Engineer: The target, an archaeal HTH bat-type domain-containing protein, presents strands that mix greasy and charged side chains. How does a helical minibinder cover the first kind while accommodating the second?

Target sequence: MVVSATIEQSSMMKGAMLFDYVNSAHFMLQEKTLDDNNGLRVLVRMESNDTKRISDIPPESGFTLKRKISATENEALIIGDFVGPLMQMIAQTKNCWLQANSWIDKEKGLHLTIVGTNEALRKYRRKISEVLPPDFGINISKSIKLRHILAPKLSARQSEIITLAVDLGYYEKPRRTTQEEIASIVQLSQGTVAEHLQLAENSVMQSIITQY

Starting binder: MSEEEEKVRYFAERYGLEYEEVEEAFELVEKLFKKRGKSINSPFEEAEFMNVVFEILDFLKSKR

Analyst: All structures and outcomes here are computed rather than measured, so real binding may differ. Initially, the binder's second helix lies against target Leu29, Glu31, Leu43 and Ile69, while its third runs from target Met28 across to Ser70 and Leu77.

Engineer: Would swapping the starting design for the Glu46His variant improve it?

Analyst: No, a setback is predicted. Glu46, in helix 3, has no steady partner. Histidine touches target Leu154 and hydrogen-bonds to Ser159, and the binder shifts, bringing its Tyr10 against target Ala156. These added contacts don't explain the loss.

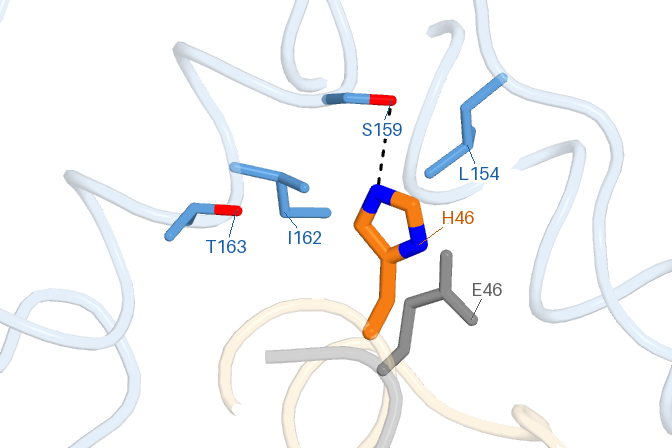
Glu46His near target Leu154 and Ser159, with the old side chain gray and overlaid on the new pose, the new one orange and target residues blue. These views use one predicted model apiece and draw its polar contacts as dashes; the text follows the consensus of the predictions, so the two can differ.

Engineer: Is Glu6Leu beneficial, detrimental or neutral?

Analyst: Neutral, by prediction. The binder moves, but neither side chain at this helix 1 position settles against the target.

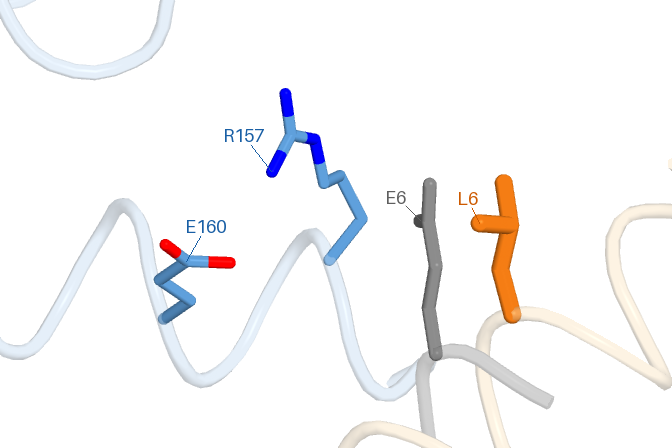
Glu6Leu with target Arg157 and Glu160.

Engineer: How does Phe59Val alter the interaction?

Analyst: It greatly diminishes the predicted interaction. The ring, in helix 3, rests on target Ser70, Glu75, Ala76 and Leu77; with valine, the binder has no reliable placement. Valine is probably too short to span that patch.

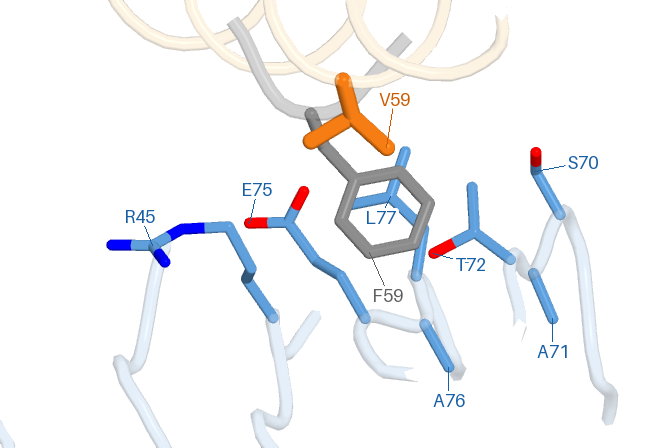
Phe59Val with target Ser70, Glu75, Ala76 and Leu77.

Engineer: With Glu6Met, would the binder hold on more firmly?

Analyst: No, it is expected to hold about as before. Unlike glutamate, methionine reaches target Ile185, and in the shifted pose binder Arg14 forms a salt bridge with target Asp167, without net benefit.

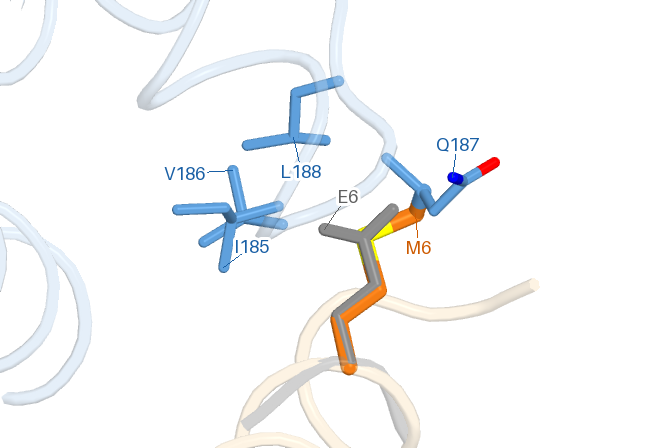
Glu6Met near target Ile185, with the old binder overlaid on the new pose.

Engineer: Would Lys35His together with Asn51Arg hurt binding?

Analyst: No, the pair is predicted to help, and this becomes the current lead. In helix 2, position 35 stays against target Glu31, trading a salt bridge for a hydrogen bond. In helix 3, Arg51 grazes target Ala100, where asparagine had no lasting contact. The pose also changes, and neither mutation can be credited alone.

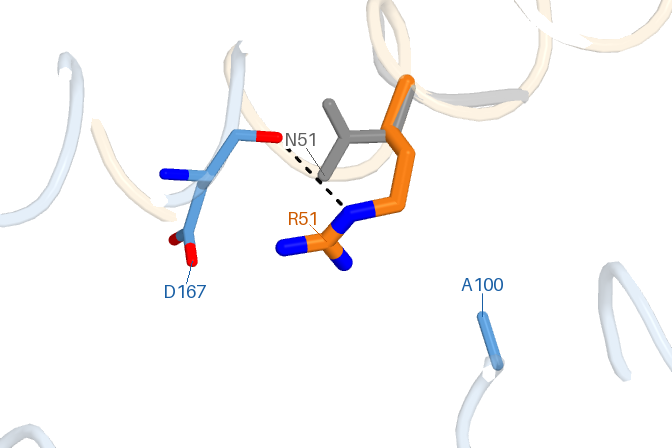
Asn51Arg near target Ala100 and Asp167, with the old binder overlaid on the new pose.

Engineer: Would adding Phe11Arg improve the current lead?

Analyst: No, it's a lateral change in the predictions. Phe11, in helix 1, lacks a steady partner, whereas arginine pairs with target Glu181 and hydrogen-bonds to the backbone of Arg176. Among other new contacts, binder Lys31 approaches target Arg67, and their repulsion may offset any gain.

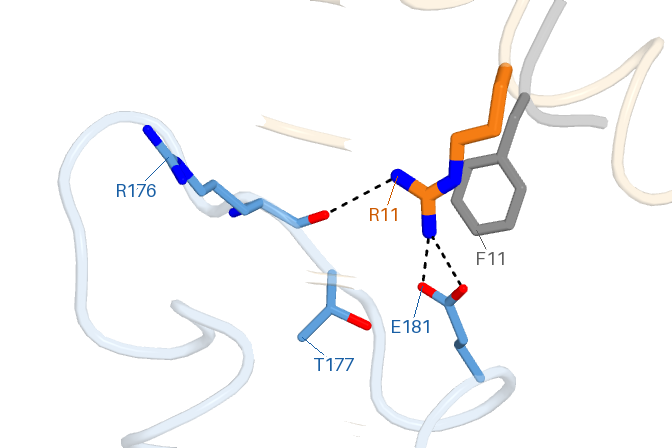
Phe11Arg with target Arg176 and Glu181.

Engineer: Which label fits Arg51Lys: beneficial, detrimental or neutral?

Analyst: Neutral, as modelled. The positive charge remains, and a glancing contact with target Ala100 gives way to one with Asp167. The binder shifts, and its Phe44 meets target Leu150.

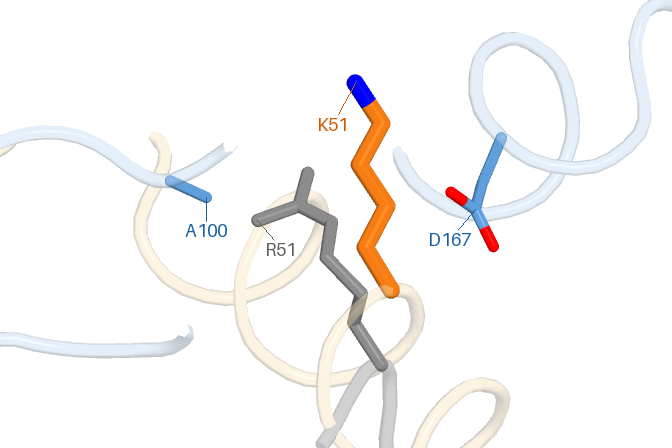
Arg51Lys with target Ala100 and Asp167.

Engineer: What does Lys63Phe do to the interaction?

Analyst: It sharply weakens predicted binding. Lys63, at the end of helix 3, hydrogen-bonds to target Ser70 and leans on Thr72; the variant finds no dependable pose. A bulky ring unable to make that bond plausibly suits these hydroxyl-bearing residues poorly.

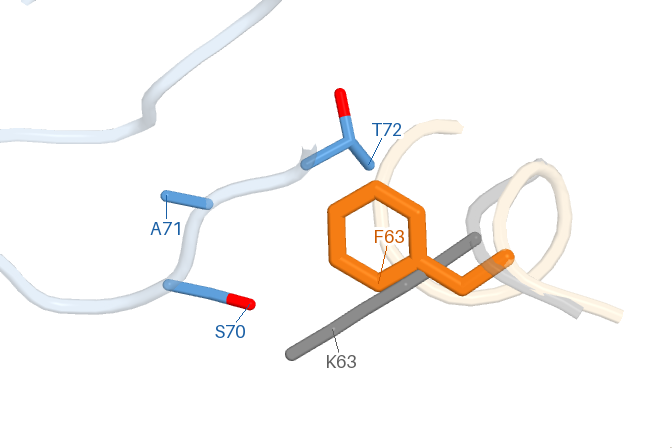
Lys63Phe near target Ser70 and Thr72, with the variant overlaid on the earlier pose.

Engineer: Would Glu55Gly give a firmer hold?

Analyst: No, the computed hold is about the same. Glu55, in helix 3, lies against target Met28, while glycine only brushes Met28 and Arg45. Binder Arg36 also loses its backbone hydrogen bond to target Glu31, so both interactions seem dispensable.

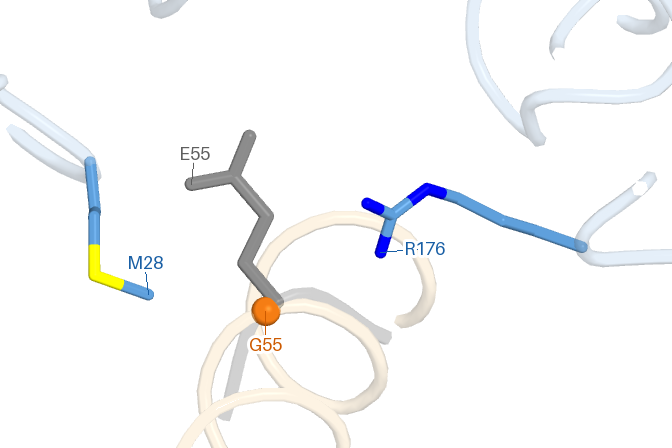
Glu55Gly with target Met28 and Arg176.

Engineer: Would Phe44Gly hurt how the binder sticks?

Analyst: No real effect is predicted. This loop residue touches the target in the starting design but not steadily in the current lead, so there may be little to lose. Glycine makes no stable contact either, and a shift brings binder Ile40 onto target Trp97.

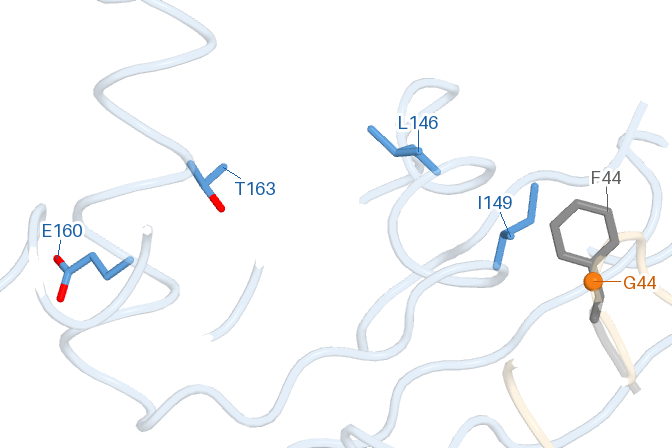
Phe44Gly with target Leu146 and Ile149.

Engineer: Would switching to the Phe11Ile variant be an improvement?

Analyst: No, a sideways move is expected. Neither residue engages the target consistently. As the pose shifts, binder Lys7 forms a salt bridge with target Glu160, while binder Arg14 nears the like-charged target Arg176.

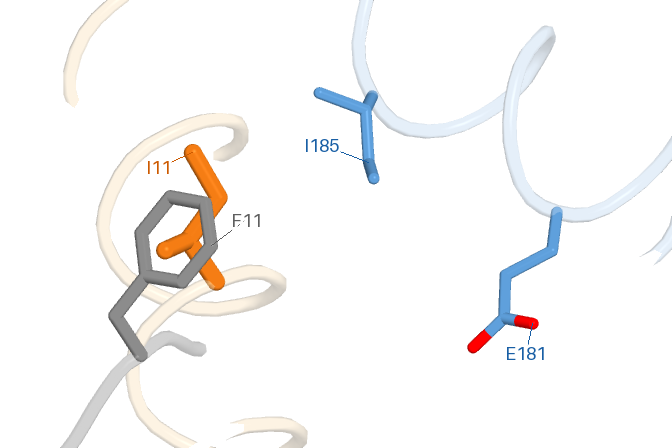
Phe11Ile with target Glu181 and Ile185.

Engineer: Does Arg14Lys count as beneficial, detrimental or neutral?

Analyst: The prediction is neutral. Lysine forms a salt bridge with target Glu181, where arginine had no regular partner. Exposed charge pairs often yield little because water competes for them, which may apply on helix 1.

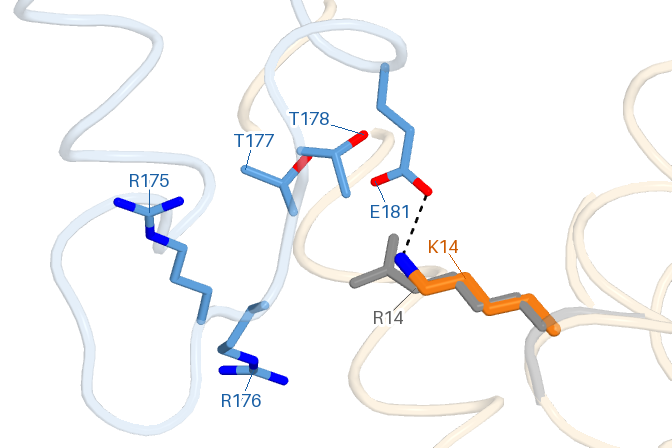
Arg14Lys with target Arg176 and Glu181.

Engineer: How does Phe59Val alter the interaction when made in the current lead?

Analyst: The modelled interaction is greatly diminished here too. Phenylalanine covers target Arg45, Ser70, Ala71, Glu75, Ala76 and Leu77; valine keeps only Arg45. The binder shifts and its Val52 leaves target Leu29, suggesting that the ring anchors helix 3.

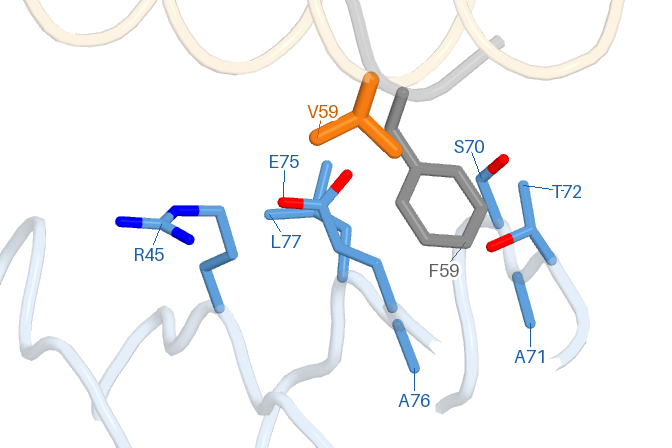
Phe59Val with target Arg45, Ser70, Ala71 and Leu77.

Engineer: With Val52Thr, would the binder grip more firmly?

Analyst: Yes, a firmer grip is predicted, and the mutation joins the current lead. Valine, in helix 3, touches target Met28 and Leu29; threonine, similar in shape but bearing a hydroxyl, keeps just Leu29. The pose shifts, and binder Arg36 stops resting on target Glu31. The contacts leave this gain unexplained.

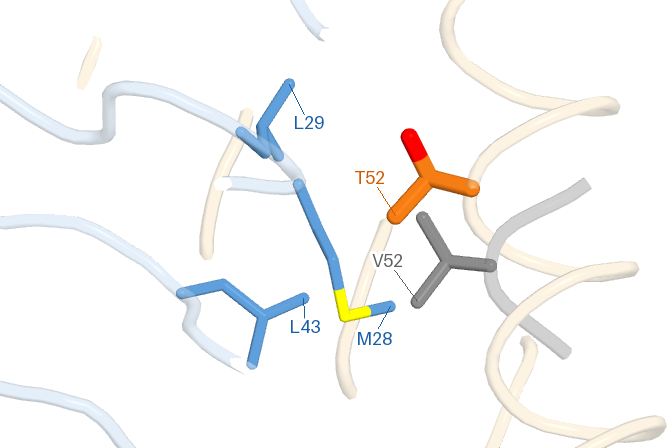
Val52Thr with target Met28, Leu29 and Leu43.

Engineer: Would Arg51Asn plus Phe54Leu hurt?

Analyst: No, little change is expected. Arg51 skims target Met28 and Ala100, and Phe54, also in helix 3, meets target Asp167. Neither replacement holds a contact, and the shifted binder's Tyr10 loses target Glu181. Arg51 appears inessential in this combination, though the current lead retains it.

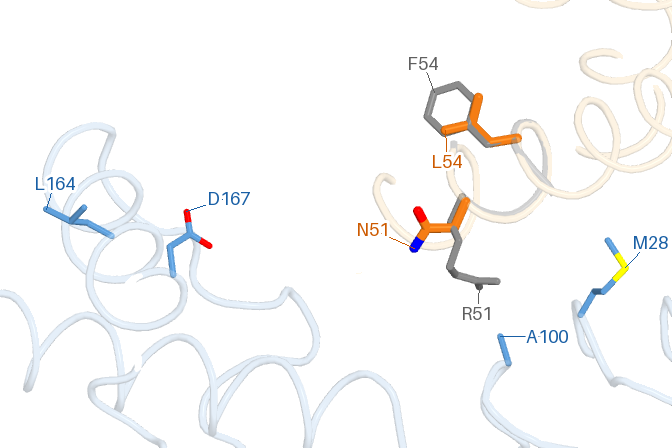
Arg51Asn and Phe54Leu with target Met28, Ala100 and Asp167.

Engineer: Would swapping the current lead for the Ala47Thr variant improve it?

Analyst: Yes, an improvement is predicted, and it carries forward. Alanine, in helix 3, scarcely reaches target Thr163, whereas threonine sits against target Leu150, perhaps using its extra bulk. In the new pose, binder Arg36, Ile40 and Pro43 meet target Glu31, Gln30 and Val2, respectively, while binder Tyr10 and Glu48 leave target Glu181 and Leu29. The benefit may come from this wider resettling.

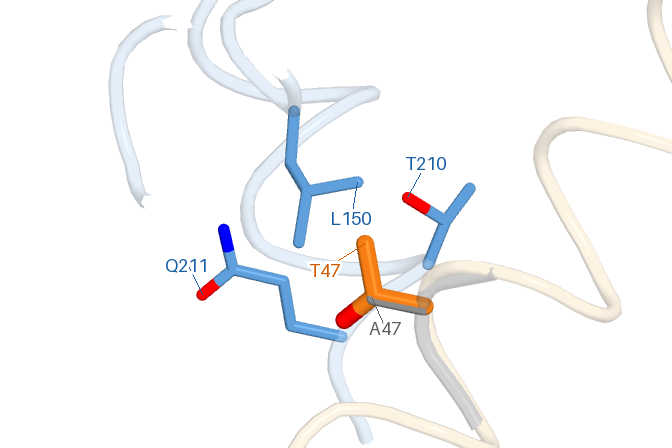
Ala47Thr near target Leu150, with the old binder overlaid on the new pose.

Engineer: Which design is best across the trials?

Analyst: The one carrying Lys35His, Ala47Thr, Asn51Arg and Val52Thr. It is predicted to be far better than the start, with a confidently modelled interface.

Its sequence: MSEEEEKVRYFAERYGLEYEEVEEAFELVEKLFKHRGKSINSPFEETEFMRTVFEILDFLKSKR

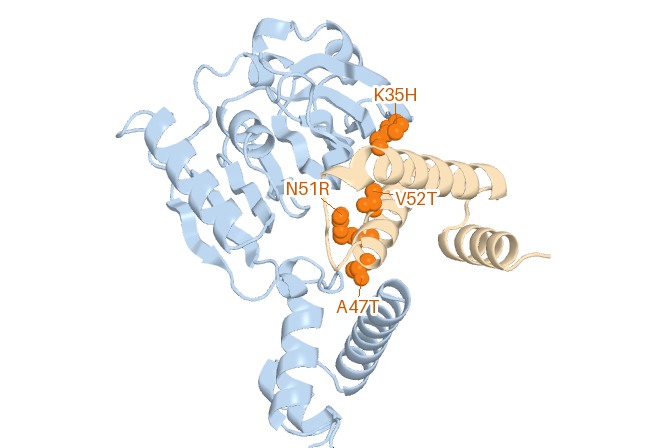
The final complex, with the target pale blue, the binder pale orange and the mutated side chains as orange spheres.

Engineer: What does this target want from a binder?

Analyst: The predictions favor keeping a broad aromatic ring at binder position 59, over the patch around target Leu77, and a hydrogen-bonding lysine at 63, beside target Ser70. They also favor threonines at 47 and 52, against target Leu150 and Leu29, and His35 with Arg51, introduced as a pair. Binder Leu28, Leu32, Phe33 and Ile56 supply greasy cover for the strands, though no trial tests them.

The changes to avoid, by prediction, are valine at 59, phenylalanine at 63 and, less severely, histidine at 46. The helix 1 mutations make little computed difference even when they add salt bridges, so an extra contact alone is a poor guide to a better design.